Designing a minibinder against a Woesearchaeota HTH arsR-type domain-containing protein

The target, an HTH arsR-type domain-containing protein from Candidatus Woesearchaeota: MDKKKVLETLFDRKVVKILRLLMNNPDKEFYLREIAKMSKVSPATTYRVLNTMKALELVYEEKNRYLKVYYLNRKNTVMFADLFEDKKSALQEFSEFMSNLLGVHMVILHGSEERDKASILVVGEKIDQDAIRLKAVEIKEKYAFNIIYLVLGQEQYNQMLSMGLYPGKKVVLFSKD

The starting binder: DDQDELLLAILLGWKAKKRAWRFFVRKFPELKEAYDLLKAGKPPTKSIEEYEKVIQSAITDYAKAIQ

Structure prediction before any mutation:
């Protein structure tokens, strides 16, 4: 079952925009005008959507001294988390880790990222390969995403590239030069 | 094993370069062995780290041979 397609079929697009904003900012209290501006939905529509969400117990409305504020009912919206979260990708987390690992000079995506795995060429010298292995295990546990990697020296990478031996397409995820 | 997929991808790309592949088969028979096993869906005889070293040696030796 494609949960995203089901939600988009059952809900108005403007409802999805507002819920997405709230789900991505679960600890923030919003004024109505903020929600309208940030979700790019008119204030009138935003008001109607928020009242519907309040009736469904998806959103709290509280009166501040001056204005009403709205915030997510986290308990009642937890089932939507996978559909609306803006999450850091497994590759983003891996790349950030590798950028701070001594000896790593470049990290290259071979081909394209797949849904549950990516093939990575790590280029550098005197790299702590146990650190990479442990991070790949952590990412597999956290994201159900398999990092497949090989380590090459900088000279060998440069030679392979200059001789036309690099197989297929690549995307440099980062380079320290 | 998922880690073998990148090794196979490299060897497939090298096999497509006929001059280089002929050199690698002759000078580094363990690369042909790995290719044949992985293509058949069988585990290779060496660790990934051992093949990293072989690959680096193969690149270095081929670079010298074509200079």
């Amino acid at each position: 079952m494609d949960k995203k397609k089901v939600l988009e079929t059952l809900f108005d697009r403007k409802v999805v925009k507002i819920l997405r904003l709230l789900m991505n900012n679960p600890d923030k209290e919003f004024y109505l005008r903020e929600i309208a501006k940030m979700s790019k939905v008119s204030p009138a529509t935003t008001y109607r959507v928020l009242n519907t969400m309040k009736a469904l117990e998806l959103v709290y409305e509280e009166k501040n001294r001056y204005l009403k504020v709205y915030y997510l009912n986290r308990k009642n919206t937890v089932m939507f988390a996978d559909l609306f979260e803006d999450k850091k990708s497994a590759l983003q987390e891996f790349s950030e880790f590798m950028s701070n690992l001594l000896g790593v000079h470049m990290v290259i995506l071979h081909g394209s990222e797949e849904r549950d795995k990516a093939s990575i060429l790590v280029v550098g010298e005197k790299i702590d390969q146990d650190a990479i292995r442990l991070k790949a295990v952590e990412i597999k546990e956290k994201y159900a995403f398999n990092i497949i990697y090989l380590v090459l020296g900088q000279e060998q990478y440069n030679q392979m590239l200059s001789m036309g031996l690099y197989p297929g397409k690549k995307v440099v995820l980062f380079s320290k030069d | 094993d998922d880690q073998d997929e990148l090794l196979l991808a490299i060897l497939l790309g090298w096999k497509a370069k006929k001059r280089a592949w002929r050199f690698f088969v002759r000078k580094f028979p363990e690369l042909k062995e790995a290719y044949d096993l992985l293509k058949a869906g069988k585990p290779p005889t060496k660790s990934i780290e051992e093949y990293e070293k072989v690959i680096q040696s193969a690149i270095t030796d081929y670079a010298k041979a074509i200079q």

Every structure and binding outcome here is a computed prediction, not a measurement.

The binder's Glu5 forms a salt bridge with the target's Lys117, and its Gln56 hydrogen-bonds to the backbone of Gly153. Do E5W and Q56H weaken or strengthen the predicted grip? They weaken it greatly. No reliable complex emerges, so losing those polar links is only a possible explanation.

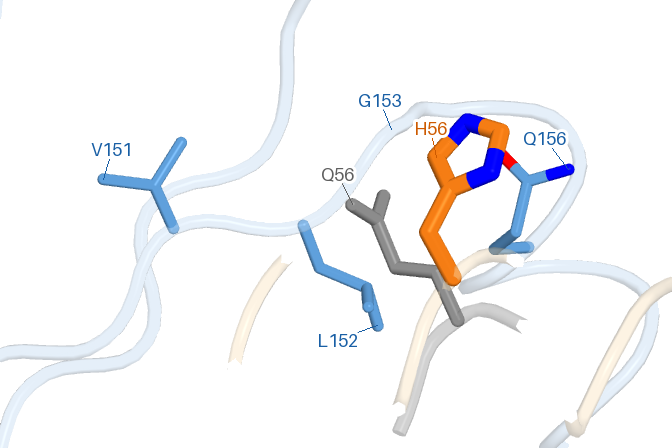
Q56H near the target's Leu152, Gly153 and Gln156, with the old side chain gray, the new one orange and target residues blue. Each close-up shows one of several predicted models, with close polar atoms joined by dashes; the text goes by what most predictions agree on, which may be fewer bonds.

Next come E5K, A9I, F24N and E49K. Besides Glu5's salt bridge, Phe24 rests on the target's Leu165, while Ala9 and Glu49 only graze the target. Is this design predicted to be tighter or looser? Far looser, with no dependable placement. Lys5 might repel the target's Lys117, but any of the changes could contribute.

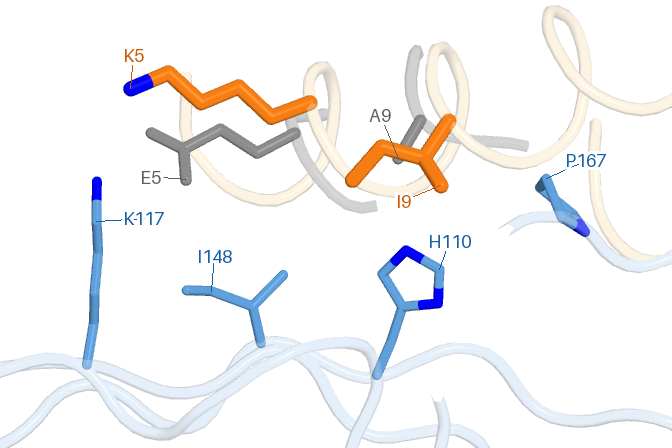
E5K and A9I with the target's His110, Lys117, Ile148 and Pro167.

Asp2 hydrogen-bonds to the target's Asn146, Ile48 leans on Leu150, and Ala9 and Ile10 brush Pro167. Do D2E, A9L, I10V and I48V compromise predicted binding? Yes, severely. The substitutions look mild, but the modelled complex is too uncertain to show what goes wrong.

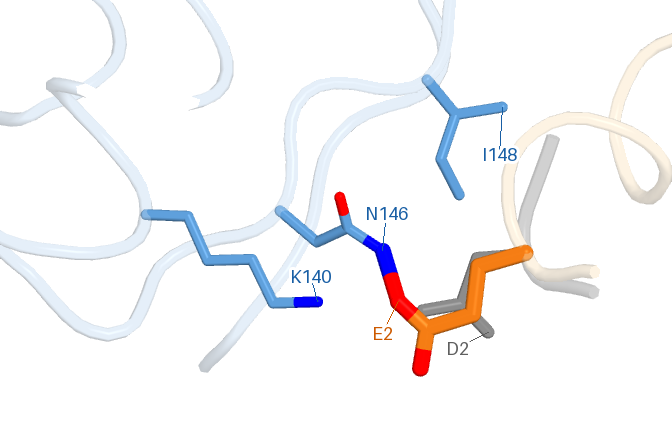
D2E with the target's Lys140, Asn146 and Ile148.

E5R, F24M, I48L and I55F replace residues touching the target's Lys117, Leu165, Leu150 and, faintly, Leu152, respectively. Keep or toss? Toss, since predicted binding is much worse. The binder's position is unresolved, though another positive charge facing Lys117 is a plausible culprit. The starting design remains the baseline.

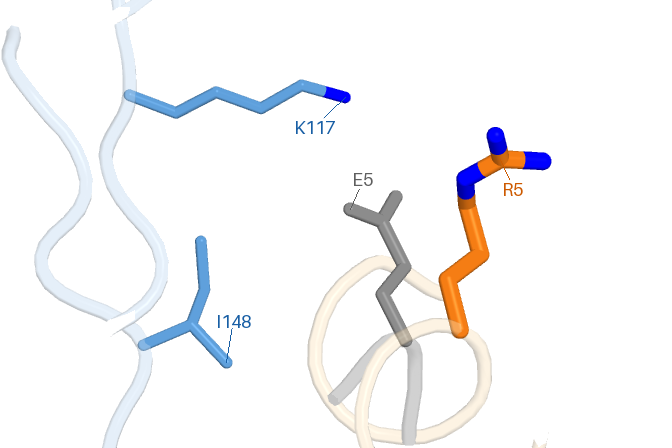
E5R with the target's Lys117 and Ile148.

Ile10 just reaches the target's Leu150 and Pro167, and Ala63 lies against Gln159 and Met163. True or false: with I10F and A63S, predicted binding stays about equal? False, it improves, and this design becomes the baseline. Phe10 nestles against the target's Leu150, Met160 and Pro167, while Ser63 retains Met163. The larger ring probably fills a hydrophobic hollow, though neither change is tested alone.

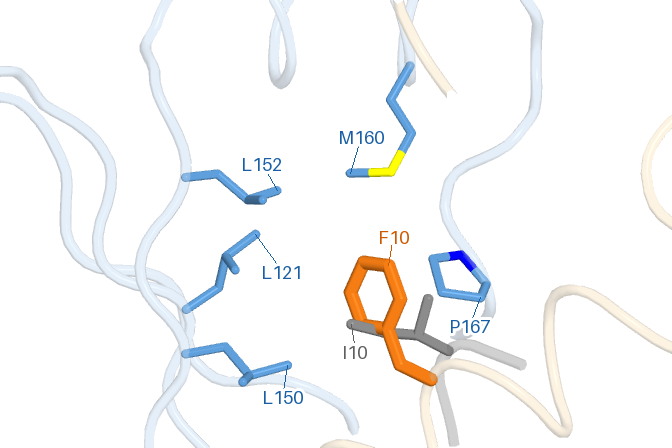
I10F among the target's Leu121, Leu150, Leu152, Met160 and Pro167.

L6M and F10I take back that ring and alter Leu6, which spans the target's His110, Ser119 and Ile148 through Leu150. Does the modelled grip weaken or strengthen? Neither, it is essentially unchanged, and the baseline stays. Both new residues reach less of the target, but the binder's Leu7, Ala9 and Trp14 gain contacts. These may compensate, so the ring seems dispensable in this combination.

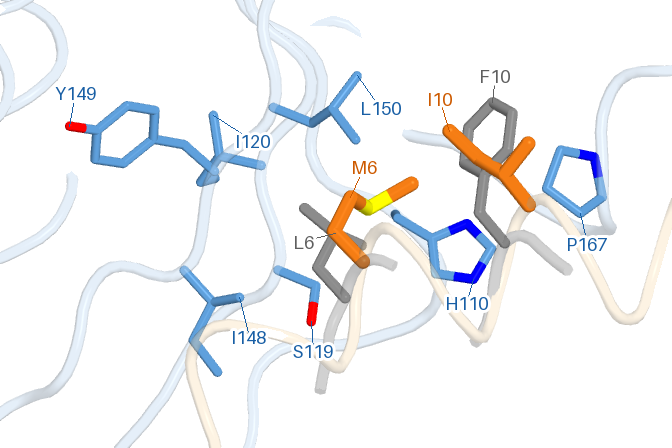
L6M and F10I with the target's His110, Ser119, Ile148, Leu150 and Pro167.

Neither Asp4 nor Ala16 makes lasting contact with the target. Is a design with D4Y and A16K expected to bind more tightly or more loosely? More tightly, and it becomes the baseline. The new residues also stay clear, while Phe10 gains the target's Leu121 and Tyr166 and Gln3 loses contacts. The effect may be indirect, and the contacts do not really explain it.

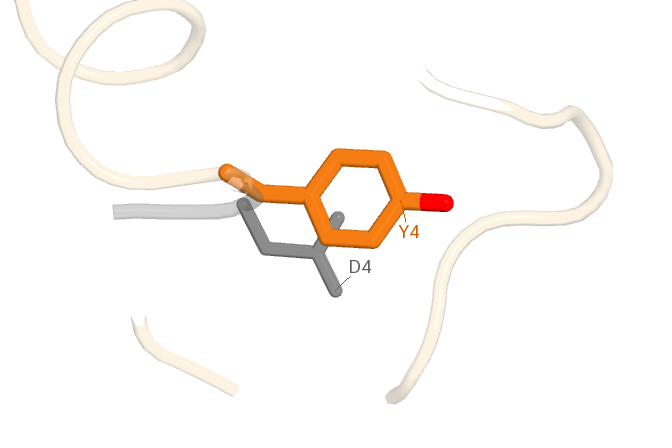
D4Y, with no target residue near enough to draw.

Ala9 skims the target's His110 and Pro167, and Ile55 skims Leu152. Do A9S and I55M compromise binding? No, predicted binding is intact but no better, so neither is adopted. Ser9 hydrogen-bonds to His110, and Met55 remains at the fringe of Leu152. A new hydrogen bond may do little more than replace one with water.

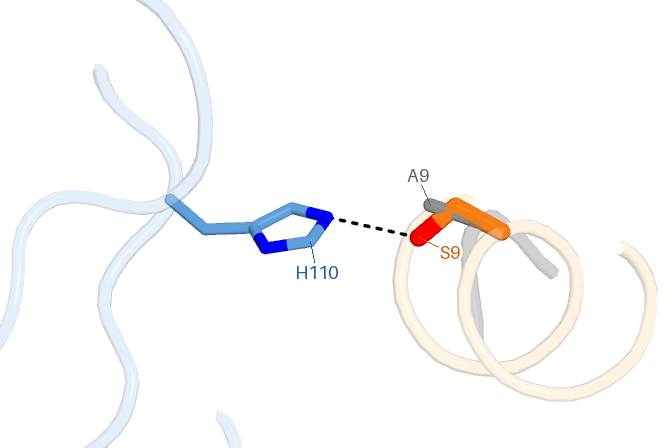
A9S beside the target's His110.

Glu52 hydrogen-bonds to the target's Gln129 and Val151 backbone and lies against Leu150, while Thr60 hydrogen-bonds to Gln156. Should we keep or toss E52S and T60S? Either, as predicted binding is about the same, and the baseline stands. Ser52 preserves the Val151 bond, but the bonds to both glutamines disappear, suggesting that those are expendable.

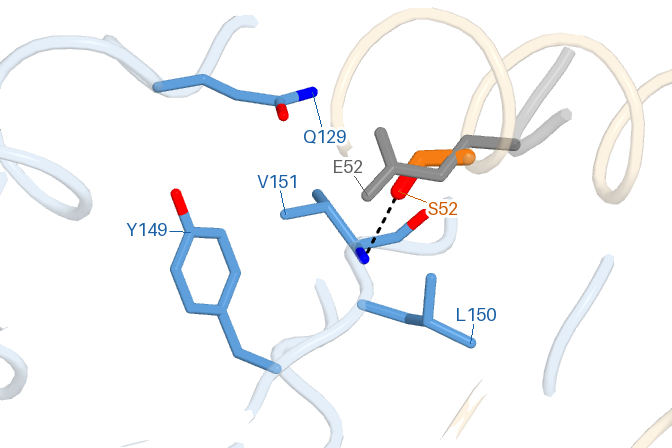
E52S with the target's Gln129, Tyr149, Leu150 and Val151.

Gly13 sits at the edge of the target's Pro167, and Ile48 rests on Leu150. Is it true that G13E and I48L leave predicted binding about equal? No, it gets worse. Leu48 keeps Leu150 and Glu13 presses against Pro167, while the binder's Leu6 loses Ser119 and Tyr149. A charged side chain beside that nonpolar ring may be unwelcome and nudge the first helix aside.

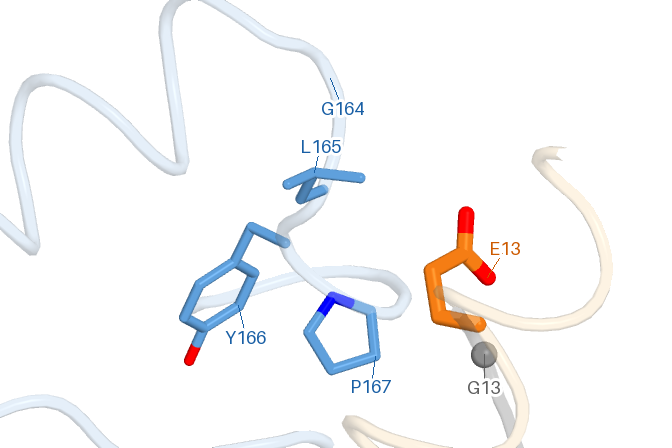
G13E beside the target's loop from Gly164 to Pro167.

Asp2 now only grazes the target's Asn146 and Ile148, while Gln56 touches Leu152 and Gln156 and bonds to the Gly153 backbone. Do D2Y and Q56F weaken or strengthen the computed grip? They weaken it. Tyr2 makes fuller contact, but Phe56 keeps only Gln156. Its side chain cannot hydrogen-bond to Gly153, which likely outweighs any gain.

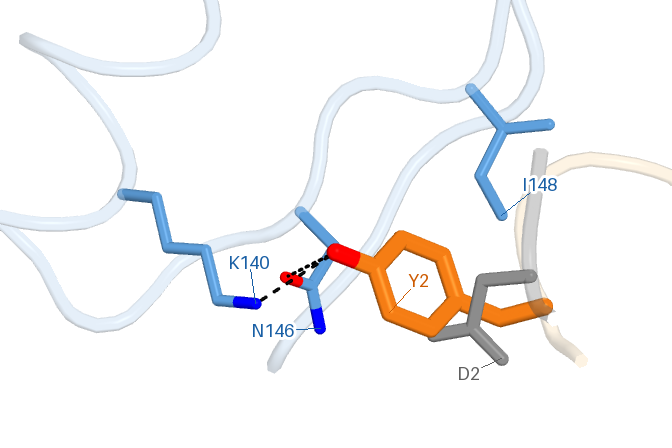
D2Y with the target's Lys140, Asn146 and Ile148.

Glu5 still pairs with the target's Lys117 and touches Ile148, and Glu49 lies against Gln129. Do E5M and E49K give a tighter or looser binder? Looser, by prediction. Met5 has no lasting hold on the target, and Lys49 hardly reaches Gln129. Every design replacing Glu5 has fared worse, which points to the salt bridge, although other changes always came along.

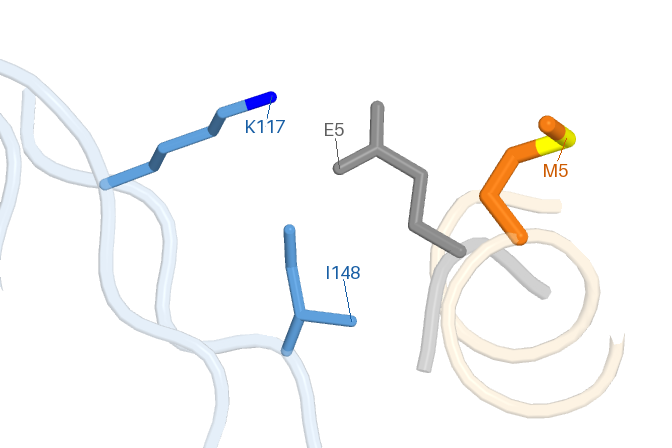
E5M with the target's Lys117 and Ile148.

D2F, F10M, E52K and I55L come together. Phe10 sits among the target's Leu121, Met160, Tyr166 and Pro167, Glu52 bonds to Gln129 and Val151, and Asp2 and Ile55 touch only lightly. Is predicted binding compromised? Yes, badly. No trustworthy complex forms, so the cause is unclear, though disturbing both contacting helices at once may be too much.

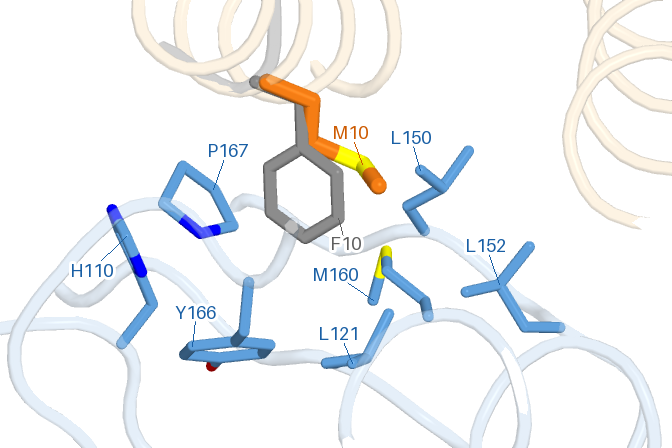
F10M with the target's Leu121, Met160, Tyr166 and Pro167.

Now consider D2M, I48L, I55M and Q56N. Asp2 and Ile55 make glancing contacts, Ile48 meets the target's Leu150, and Gln56 bonds to Gly153. Keep or toss? Keep, because predicted binding improves, making this the baseline. Met2 settles against the target's Asn146 and Ile148, Met55 reaches Leu150 and Leu152, and Leu48 and Asn56 preserve the old contacts. More nonpolar contact with the backbone bond intact probably helps. I48L and I55M appeared earlier without a gain, so the combination may matter.

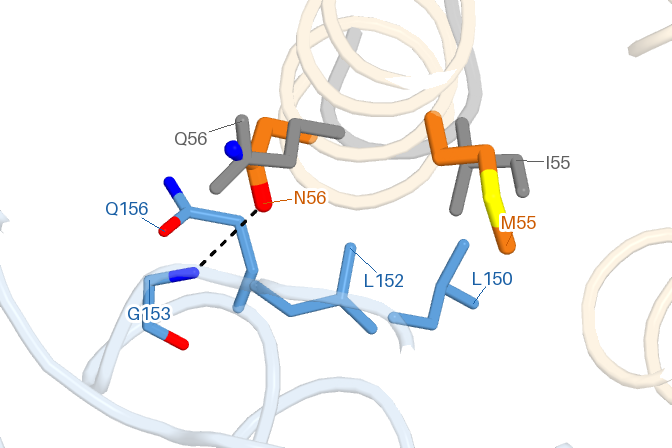
Q56N and I55M with the target's Leu150, Leu152, Gly153 and Gln156.

Gln3 brushes the target's Ile148 and Tyr149, Leu7 brushes Leu150, Leu48 rests on Leu150, and Ile66 meets Met163. True or false: Q3M, L7A, L48F and I66L leave predicted binding about equal? False, it worsens. Ala7 loses touch, while the other replacements keep the same partners. The binder's Met55 also loses Leu152, perhaps because the bulkier Phe48 shifts their shared helix.

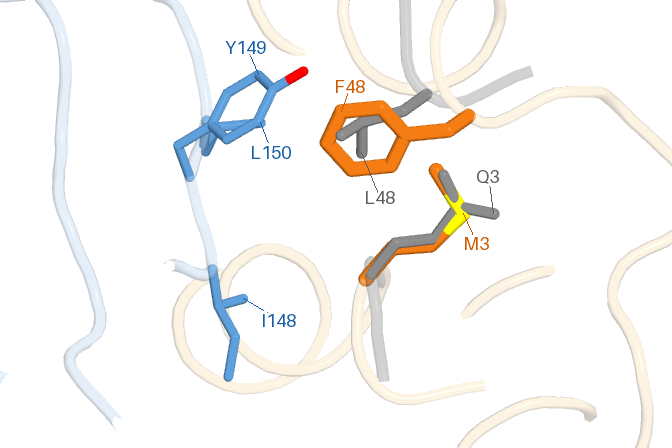
L48F and Q3M with the target's Ile148, Tyr149 and Leu150.

Leu6 covers the target's His110, Ser119, Ile120, Tyr149 and Leu150, and Glu52 bonds to Gln129 and Val151. Do L6S and E52Y weaken or strengthen the expected grip? They weaken it sharply. Ser6 scarcely reaches the strands, and Tyr52 bonds to the Tyr149 backbone instead of Val151. The binder's Leu48 and Met55 lose contacts too. Removing a central hydrophobic side chain is a likely cause, though the tyrosine's bulk may share the blame.

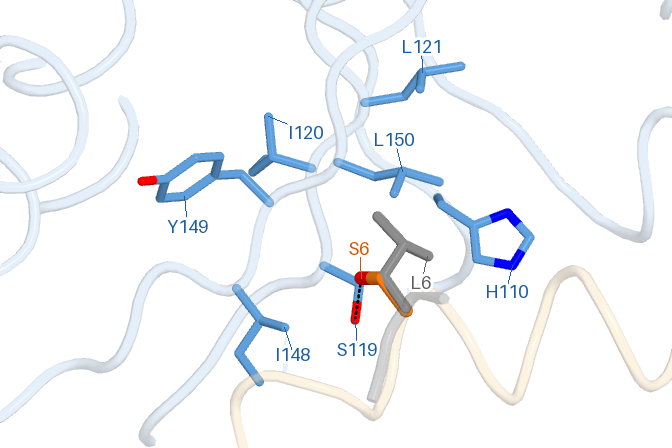
L6S with the target's His110, Ser119, Ile120, Tyr149 and Leu150.

Val54 has no regular contact with the target, while Ser63 meets its Gln159 and Met163. Do V54I and S63A make a tighter or looser binder? Neither, as predicted affinity matches the baseline, which stays. Ile54 remains clear and Ala63 keeps the same neighbors. Either small residue seems to suit position 63, hinting that the earlier gain owed more to I10F.

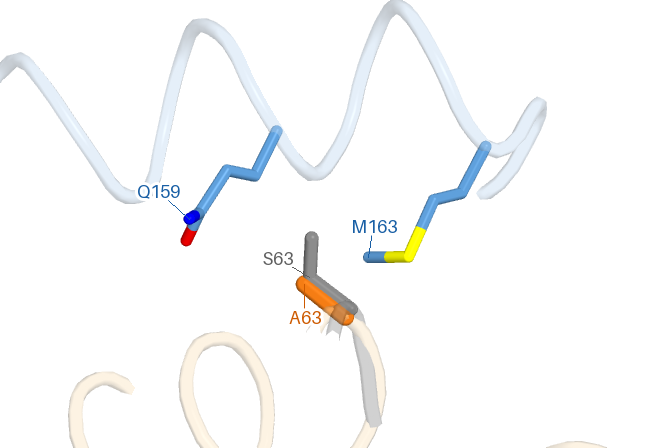
S63A with the target's Gln159 and Met163.

Ala9 lightly touches the target's His110 and Pro167, and Ala20 rests against Leu165. Do A9P and A20I compromise predicted binding? Yes, it declines. Both keep their partners, but the binder's Tyr62 loses Leu165. Proline may strain the first helix, or isoleucine may crowd the space around Leu165.

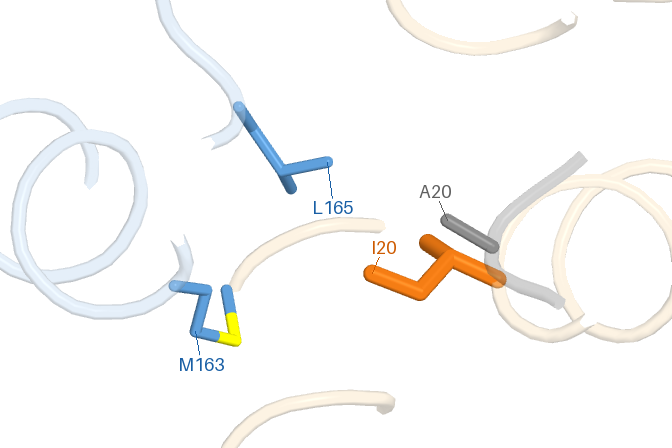
A20I with the target's Met163 and Leu165.

The best design overall carries D2M, D4Y, I10F, A16K, I48L, I55M, Q56N and A63S. It is predicted to bind far better than the start, with a confidently modelled interface.

Its sequence: DMQYELLLAFLLGWKKKKRAWRFFVRKFPELKEAYDLLKAGKPPTKSLEEYEKVMNSAITDYSKAIQ

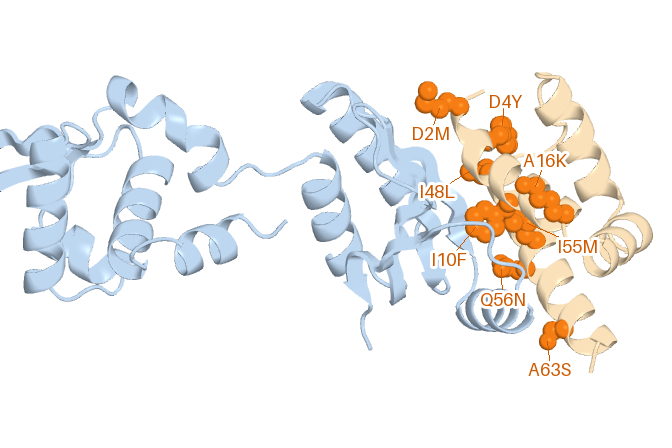
The final complex, with the target pale blue, the binder pale orange and side chains that differ from the start as orange spheres.

The predictions favor a binder that covers the target's hydrophobic strands and neighboring helix and loop with nonpolar side chains. On the binder's first helix, that means leucine or methionine at 6, preferably phenylalanine at 10 between Leu150, Met160 and Pro167, and methionine at 2 beside Ile148. On its fourth helix, Leu48 and Met55 cover the target's Leu150 and Leu152, Ile59 meets Met160, and Tyr62, a small residue at 63 and Ile66 surround Met163. The binder's Trp14, Lys17, Ala20 and Phe24 enclose the target's Leu165.

The favored polar links are a glutamate at binder position 5 facing Lys117, glutamate or serine at 52 bonding to the Val151 backbone, and asparagine or glutamine at 56 bonding to the Gly153 backbone. The predictions argue against replacing Glu5, putting serine at 6, placing aromatic rings at 48, 52 or 56, and introducing Pro9, Glu13 or Ile20. Each of these was tried alongside other changes, so the warnings remain inferences.